# Side-chain replacements in a nanobody against an Arcobacteraceae phosphorylase

Target sequence: MITSKVLIHTALQPEAQYLINYYKLKQDNSIQNFKLFFNDNIILIVSGMGKTNTIDSLKYVFENYNIKKAINVGIAACCDESIKIGTLFCTNRLLPNINFAPIITVEEPLDSDENLETLLVDMESSYFKETCLKYINDVYVFKVVSDYLDVTIPKKSYVIDLIQKSFKLWEKYI

Starting nanobody (VHH): DVQLQESGGGLVQAGGSLRLSCAASGSVLSFMVMGWWRQAPGKEREFVARIIAGRKTQLADSVKGRFTISIDSAENTLALQMNRLKPEDTAVYYCFARGYELYWGQGTQVTVSS

In silico complex, binder last:
Amino acid sequence: MITSKVLIHTALQPEAQYLINYYKLKQDNSIQNFKLFFNDNIILIVSGMGKTNTIDSLKYVFENYNIKKAINVGIAACCDESIKIGTLFCTNRLLPNINFAPIITVEEPLDSDENLETLLVDMESSYFKETCLKYINDVYVFKVVSDYLDVTIPKKSYVIDLIQKSFKLWEKYI
Amino acid sequence: DVQLQESGGGLVQAGGSLRLSCAASGSVLSFMVMGWWRQAPGKEREFVARIIAGRKTQLADSVKGRFTISIDSAENTLALQMNRLKPEDTAVYYCFARGYELYWGQGTQVTVSS
């Protein structure tokens, strides 16, 4: 009997920590190139930074597990200081009671009209989306505003708190 | 580790122009933001200009209309064109990049004489 699982992708450990604890996920210690956590219903990965890590970890999961839904969750910087820190967006689908905004991932090819209107910036979500769409259609990207492109980087504990406080808004999509 | 190296600073008369460049050891398009900050003697470091994901630019109000920020993809550099310079633009100018980590250049001195 092959049961499908929901894939949750994060780039960095602090983005995953609350979910690992909440769902009581166990780690697959046999995987060396990235981190994989699981239970009966969920595969969660911490891919590591950058395009290659994102693509390679996703390819592994799709090739070894039955995945019908994939969710990227993480933080993003925001170009508009009027948007509150902690605001949750879905960047690829219009969902009831969740804000929508397009996002630019670094090194992504530029569409001339869309880049001037982009509110959010991150390092990995476009590669997540593009890779997942090669395998399945049910794909979500959720981003929590963490900063306004500050000259400082959010602390790990602050990132964990941001994910925790926004989680109830998107939990039903797991 | 990413290294940033500024060039193009110097002494210029008020009303003149300078062009600063920042070379990066990695691709200038791989950062969430690259930009310029400056610090005058006895002052806090202040924002001058930034380019977001290689495409959206923002400038401090004090330099709008006078300064232009750009990326030269062929040379893999970030540039700051500074026109109509004023004595209050005198500062050390720092190149800045942010991806998953923060990187600062060593700074280049710009001095505008009256």

The target was an Arcobacteraceae protein of the purine or other phosphorylase family 1, possibly a single domain of it. Residues are numbered sequentially along each chain, not by an antibody scheme.

The site consisted mostly of loops, mixing hydrophobic and acidic residues. The nanobody's CDR1 lay against target V106, V121 and M123, while CDR2 reached I104, L110 and L149. In CDR3, binder Y100 met target L12 and M49, and binder R98 formed a salt bridge with target D147. Framework residues W37 and W104 touched target V151.

All structures and outcomes here were predicted by modelling, and none was checked by experiment. Each candidate was built from and compared with the working design, the best sequence up to that point.

## M32L + V33I + K56Y

Binder M32 rested against target V106, V121, M123 and L149. Binder V33 only grazed target L149, and K56 hardly reached target C79, L116 and T118. With the three replacements, predicted affinity was higher, and this candidate became the working design.

L32 traded target L149 for D122, while I33 settled against L149. Y56 contacted target I104 and L116 and hydrogen-bonded to the L116 backbone. Better coverage of hydrophobic surface probably helped, though no replacement could be credited alone.

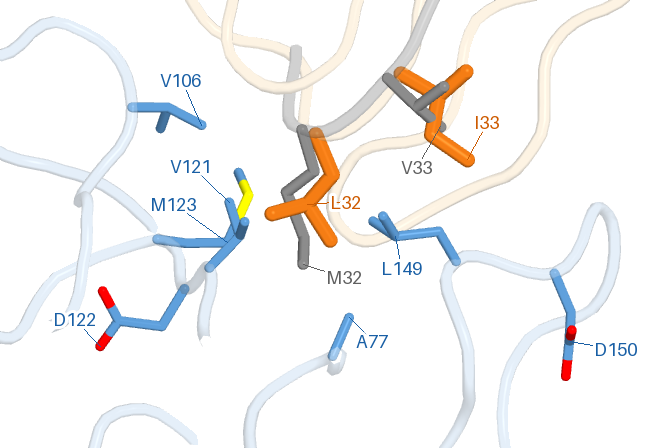
M32L and V33I near target V106, V121, M123 and L149, with old side chains gray, new ones orange and target residues blue. The close-ups each come from a single predicted structure, whose polar contacts are dashed; the text counts only contacts that most of the models share.

## I33F + R50G + I52V

All three original residues met target L149, I33 and I52 through packing and R50 through a hydrogen bond to its backbone. Computed binding went down sharply, and the candidate was dropped.

No reliable bound arrangement emerged. Glycine could not supply the arginine's side-chain bond, valine shortened a contact and phenylalanine may have crowded the site, so any of them could have contributed.

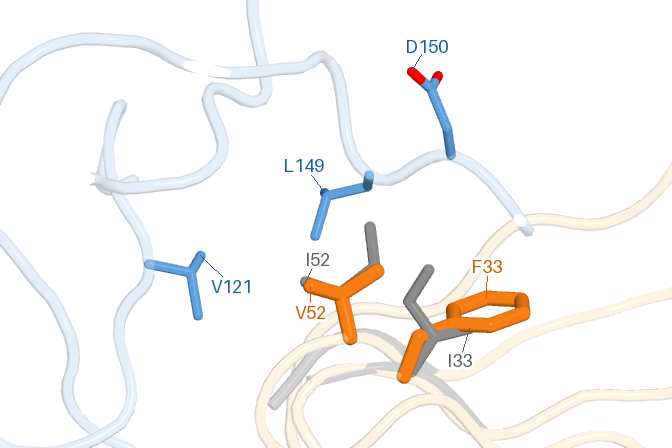
I52V and I33F overlaid on the earlier pose, beside target V121, L149 and D150.

## L102V

In CDR3, L102 lay across target V151, T152 and I153. The valine candidate was expected to be a stronger binder and was carried forward.

V102 kept only the contact with target T152, but binder L32 and R50 both gained packing against target L149. The shorter side chain may have let the rest of the nanobody seat more closely.

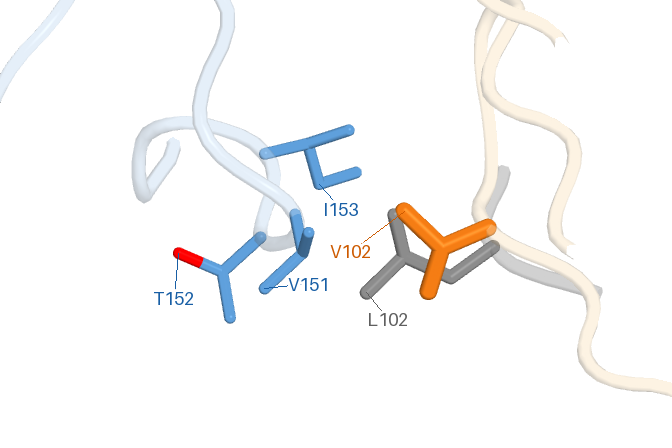
L102V beside target V151, T152 and I153.

## L29R + R55Q

Binder L29 shared a backbone hydrogen bond with target E107. Binder R55 touched target I104 and L110, bonded to the P109 backbone and formed a salt bridge with E114. Predicted affinity was about the same, so neither replacement was kept.

R29 merely brushed target V106 and E107. Q55 retained target L110 and bonded to the E108 backbone, while binder A53 and Y56 gained contacts that perhaps offset the lost salt bridge.

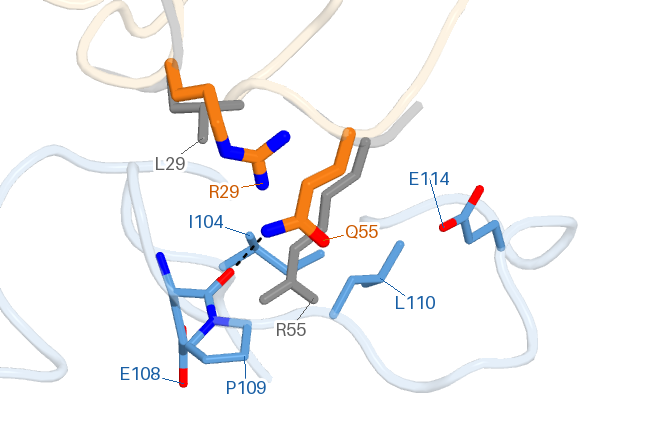
R55Q and L29R with target I104, E108, P109, L110 and E114.

## L29R + F31Y

The replacement of L29, backbone partner of target E107, was here paired with one at F31, which skimmed target V106. Computed binding held roughly level, and the working design stood.

Y31 still only skimmed V106, and R29 made glancing contacts with target V106, E107 and L110. Neither new side chain appeared engaged enough to matter.

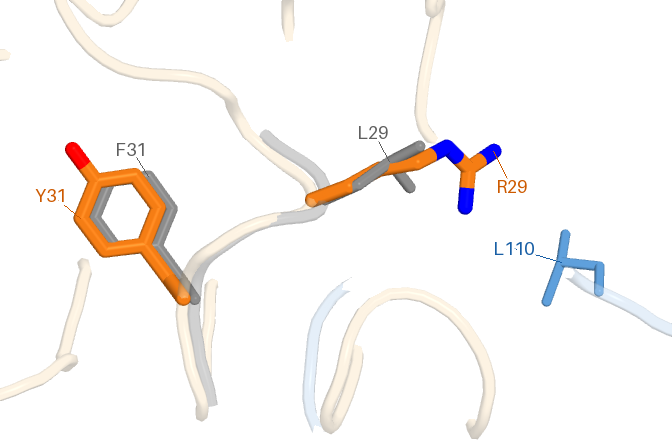
L29R and F31Y shown with target L110.

## A53E + G99V

Binder A53 sat just within reach of target I104, V106 and V121, as G99 did of target M123 and I153. This candidate was expected to be a much weaker binder and was set aside.

It could not be placed on the target with confidence. A carboxylate among hydrophobic residues would be costly to bury, and valine may have strained CDR3, but these effects were not separated.

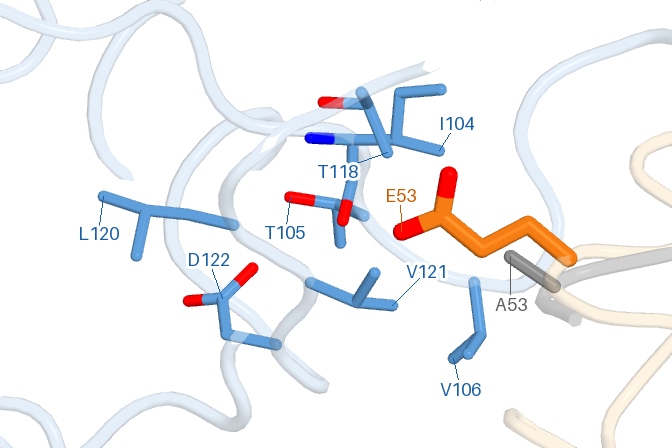
A53E overlaid on the earlier pose, among target I104, V106, L120 and V121.

## V28T + T57K

Neither V28 in CDR1 nor T57 in CDR2 had a lasting contact with the target. Computed binding went up, and both replacements entered the working design.

T28 hydrogen-bonded to target E108. K57 bonded to the backbone of target S112 and, through its own backbone, to N115. Nearby, binder R55 gained target L116 while losing I104. Giving two idle positions polar partners along this acidic loop plausibly explained the gain.

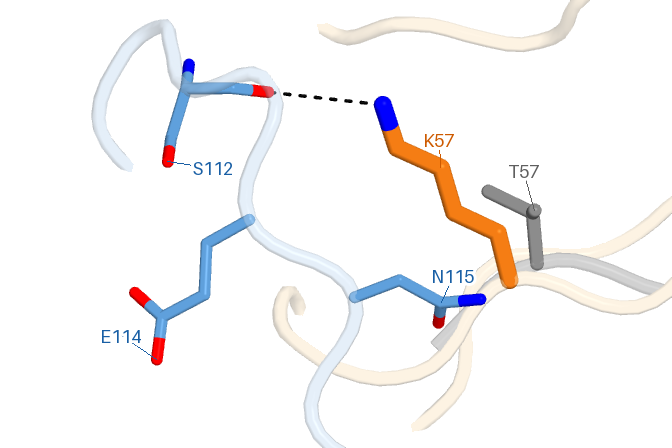
T57K beside target S112, E114 and N115.

## I33V + Y56K + K57T

These replacements restored three starting residues. Binder I33 had touched target L149, Y56 had covered target C79, L116 and E117, and K57 had bonded to target S112 and N115. Predicted affinity was far lower, and the reversions were discarded.

V33 and T57 made no persistent contact, and K56 only grazed target C79 and N115. Binder R55 also lost target L116, suggesting that CDR2 had loosened more broadly.

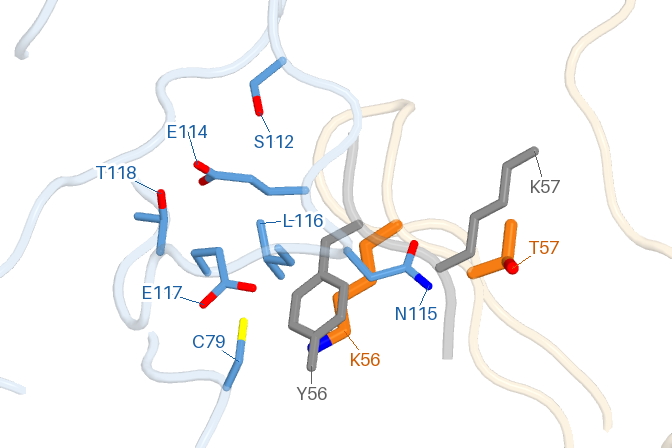
Y56K and K57T with target C79, S112, N115, L116 and E117.

## T28S

Binder T28 had formed a hydrogen bond with target E108. Serine left computed binding essentially unchanged, and threonine stayed.

S28 scarcely reached E108, while binder R55 gained a salt bridge with target E107. Either the bond from position 28 mattered little or the new bridge compensated.

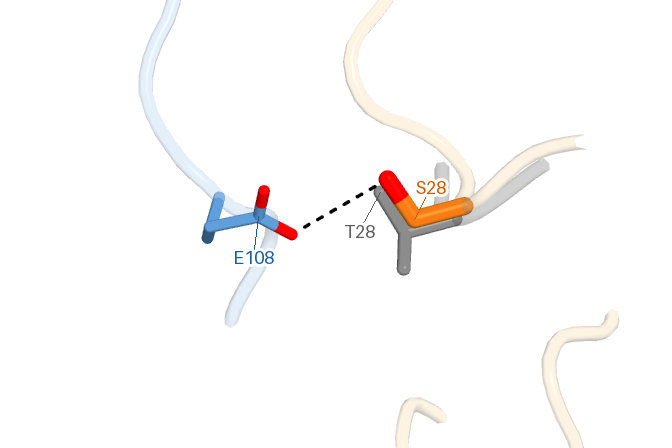
T28S next to target E108.

## L32G + Y100F

Binder L32 nestled against target V106, V121, D122 and M123. Binder Y100 contacted target L12, M49 and M123 and bonded to the G50 backbone. Predicted affinity was much lower for the pair, which was not kept.

Modelling gave no dependable complex. The loss probably reflected a cavity where leucine had been, the missing tyrosine hydroxyl, or both.

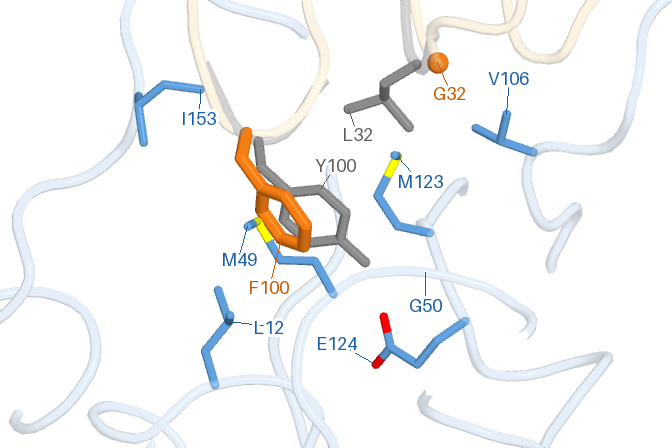
Y100F and L32G overlaid on the earlier pose, with target L12, M49, G50, V106 and M123.

## R50W

Binder R50 both leaned on target L149 and hydrogen-bonded to its backbone. This single replacement sent computed binding steeply down, so arginine remained.

The candidate's position on the target was uncertain. A rigid, bulky indole probably could not reproduce the reach and bonding geometry of arginine.

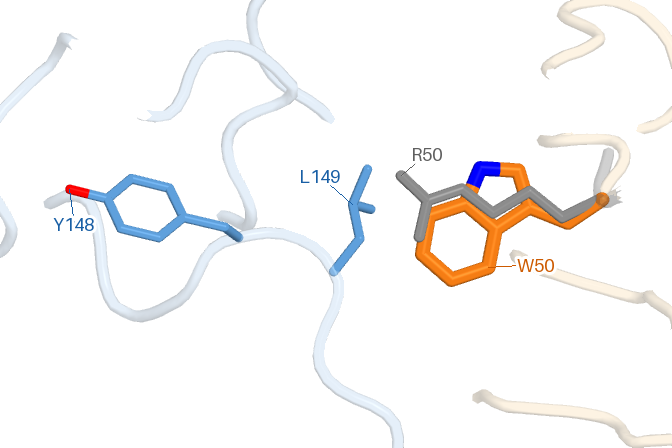
R50W overlaid on the earlier pose, beside target Y148 and L149.

## S30D + R50K + Y56P

Binder S30 bonded to target E108, R50 held target L149, and Y56 lay against target C79, L116 and E117. The result was expected to be a far weaker binder and went no further.

D30 put a negative charge close to target E108, K50 had no steady contact, and P56 touched target N115 instead of tyrosine's partners. Charge repulsion, the lost L149 bond and the missing aromatic ring were all plausible causes.

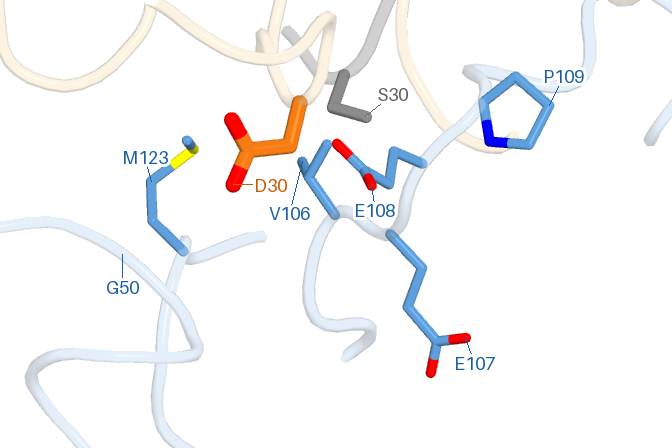
S30D near target V106, E107, E108 and P109.

## Y56K + K57T

Y56, which contacted target C79, L116 and E117, and K57, bonded to target S112 and N115, were reverted with binder I33 left intact. Computed binding went down a long way, and the working design was retained.

K56 contacted only target L116, T57 had no stable partner, and binder R55 lost its backbone bond with L116. The earlier triple reversion therefore had not needed I33V to produce a large loss, although the shares of positions 56 and 57 remained unresolved.

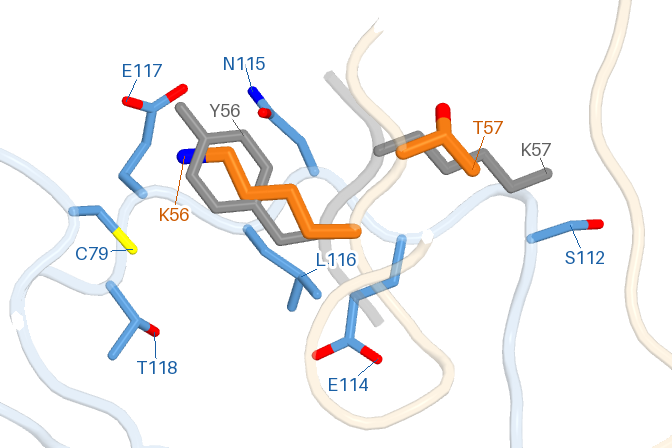
Y56K and K57T alongside target C79, S112, N115 and L116.

## L29I + F96Y + V102H

Binder L29 touched target P109, while F96 and V102 covered the target stretch from V151 to I153. Predicted affinity came out far lower, and none of the three was adopted.

No trustworthy pose was available to show why. Adding polar groups and bulk beside hydrophobic target V151 and I153 may have been responsible, though L29I could not be excluded.

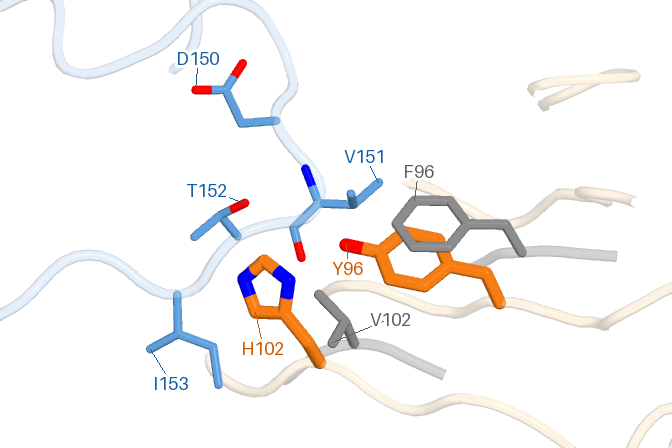
V102H and F96Y with target D150, V151, T152 and I153.

## S30T + I33T + Y100D

Binder S30 bonded to target E108, I33 met target L149, and Y100 engaged target L12, M49, G50 and M123. The candidate was expected to be a much weaker binder and was rejected.

Its binding mode was unresolved. Aspartate put a small charged group where a ring had covered hydrophobic surface, a likely penalty, but either threonine may also have contributed.

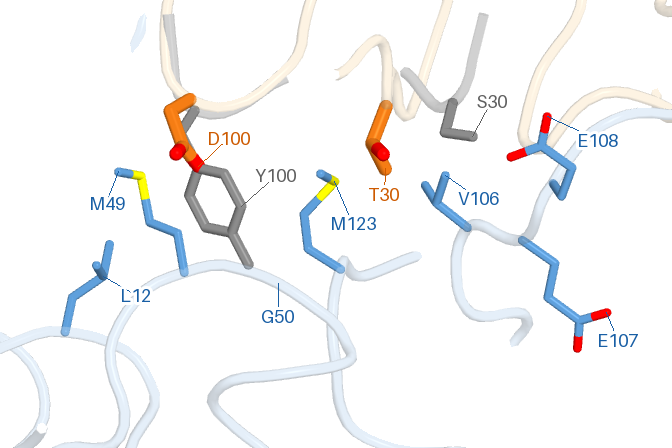
Y100D and S30T overlaid on the earlier pose, near target L12, M49, E108 and M123.

## E101A

In CDR3, E101 had only marginal contact with target I153. Predicted affinity hardly moved, and glutamate was retained.

A101 was equally peripheral, although binder R55 gained a salt bridge with target E107. The side chain at 101 seemed to contribute little.

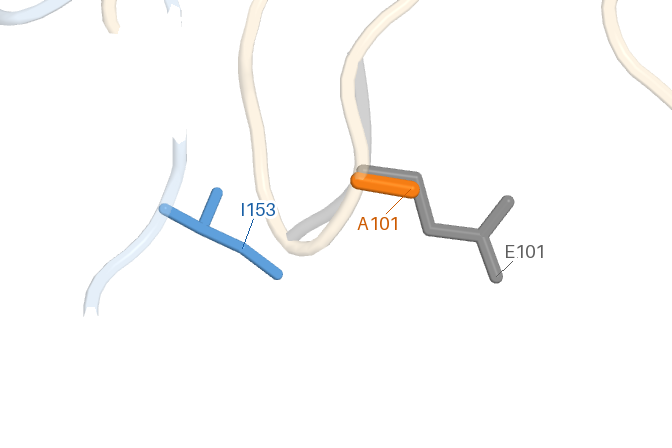
E101A beside target I153.

## L29F + S30P

Binder L29 rested on target P109, and its neighbour S30 hydrogen-bonded to target E108. Computed binding went up, making this candidate the working design.

F29 now lay against target M49 and G50, and P30 against target V106, E107 and E108. CDR2 contacts shifted too: binder I52 reached target L116, G54 formed a backbone bond with target L110, and R55 exchanged target L116 for a salt bridge with E107. The aromatic ring may have covered more surface while proline stiffened CDR1, but neither was tested alone.

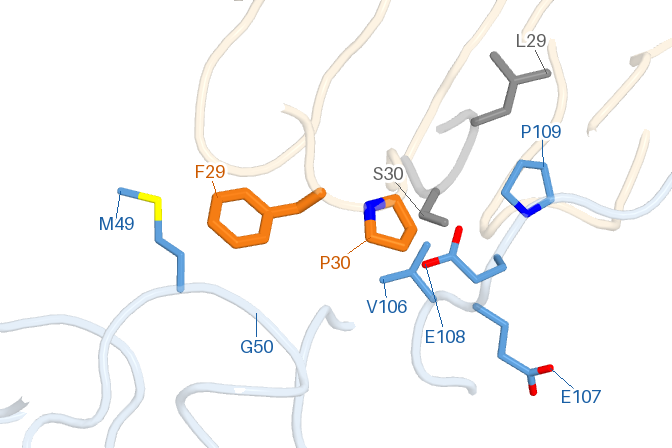
S30P and L29F with target M49, G50, V106, E107 and E108.

## R50M

Binder R50 still touched target L149 and bonded to its backbone. With methionine, predicted affinity was far lower, and arginine was kept.

No convincing complex was obtained. Methionine can mimic arginine's aliphatic stem but lacks its charged, hydrogen-bonding tip, which suggested that packing alone was insufficient here.

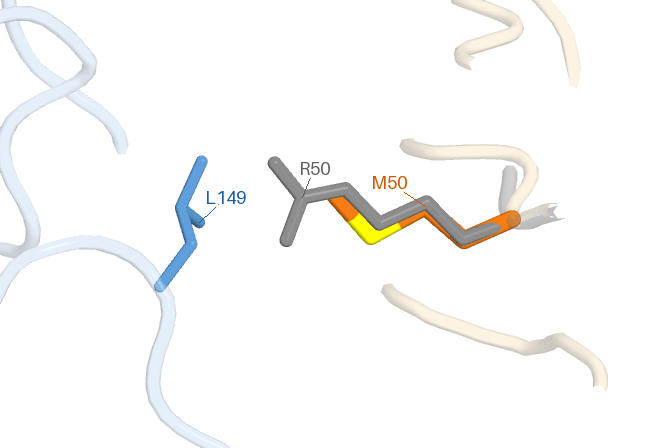
R50M overlaid on the earlier pose, next to target L149.

## V28T + L29F + S30P + M32L + V33I + K56Y + T57K + L102V

The best design overall carried these eight replacements. Its predicted affinity was far higher than that of the starting nanobody, and its interface was modelled with confidence.

Final sequence: DVQLQESGGGLVQAGGSLRLSCAASGSTFPFLIMGWWRQAPGKEREFVARIIAGRYKQLADSVKGRFTISIDSAENTLALQMNRLKPEDTAVYYCFARGYEVYWGQGTQVTVSS

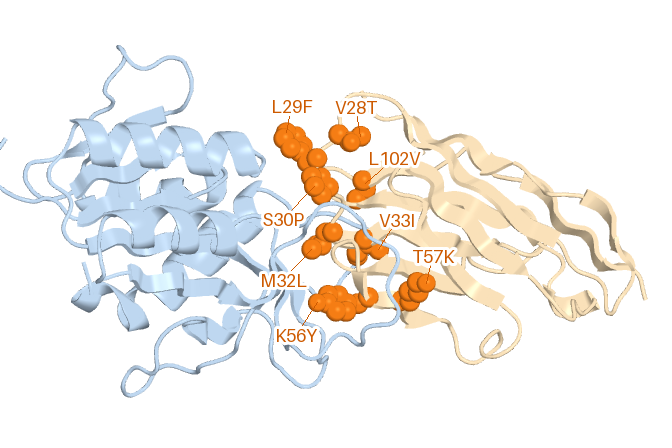
The final complex, with the target pale blue, the binder pale orange and side chains that differ from the start as orange spheres.

## What the predictions favored

At the hydrophobic centre, the predictions favored aliphatic side chains: binder L32, I33 and I52 around target V121, M123 and L149, with a small A53 beside target V106. Arginine at binder position 50, bonded to the target L149 backbone, was the clearest single preference. Tryptophan and methionine each sharply lowered predicted affinity, and the candidates containing glycine or lysine also fared badly.

Binder F29 and Y100 supplied aromatic rings at target M49 and G50. Binder W37, F96 and W104 surrounded target V151, and valine outperformed leucine at nearby binder position 102. Binder R98 retained its salt bridge with target D147 but was never varied.

Along the acidic target loop from E107 to L116, the favored design combined packing from P30 and Y56 with positive charge. In the final model, binder R55 paired with target E107, and K57 with target D111 and D113. Y56 and K57 were best kept together, whereas an earlier candidate tolerated glutamine at 55. Binder positions 28, 31 and 101 also accepted the replacements tried.

Besides losing R50, the changes to avoid appeared to be acidic residues at binder positions 30, 53 and 100, removal of the side chain at 32, and added polar bulk at 96 and 102. Those cautions came from combined replacements and remained inferences for any one position.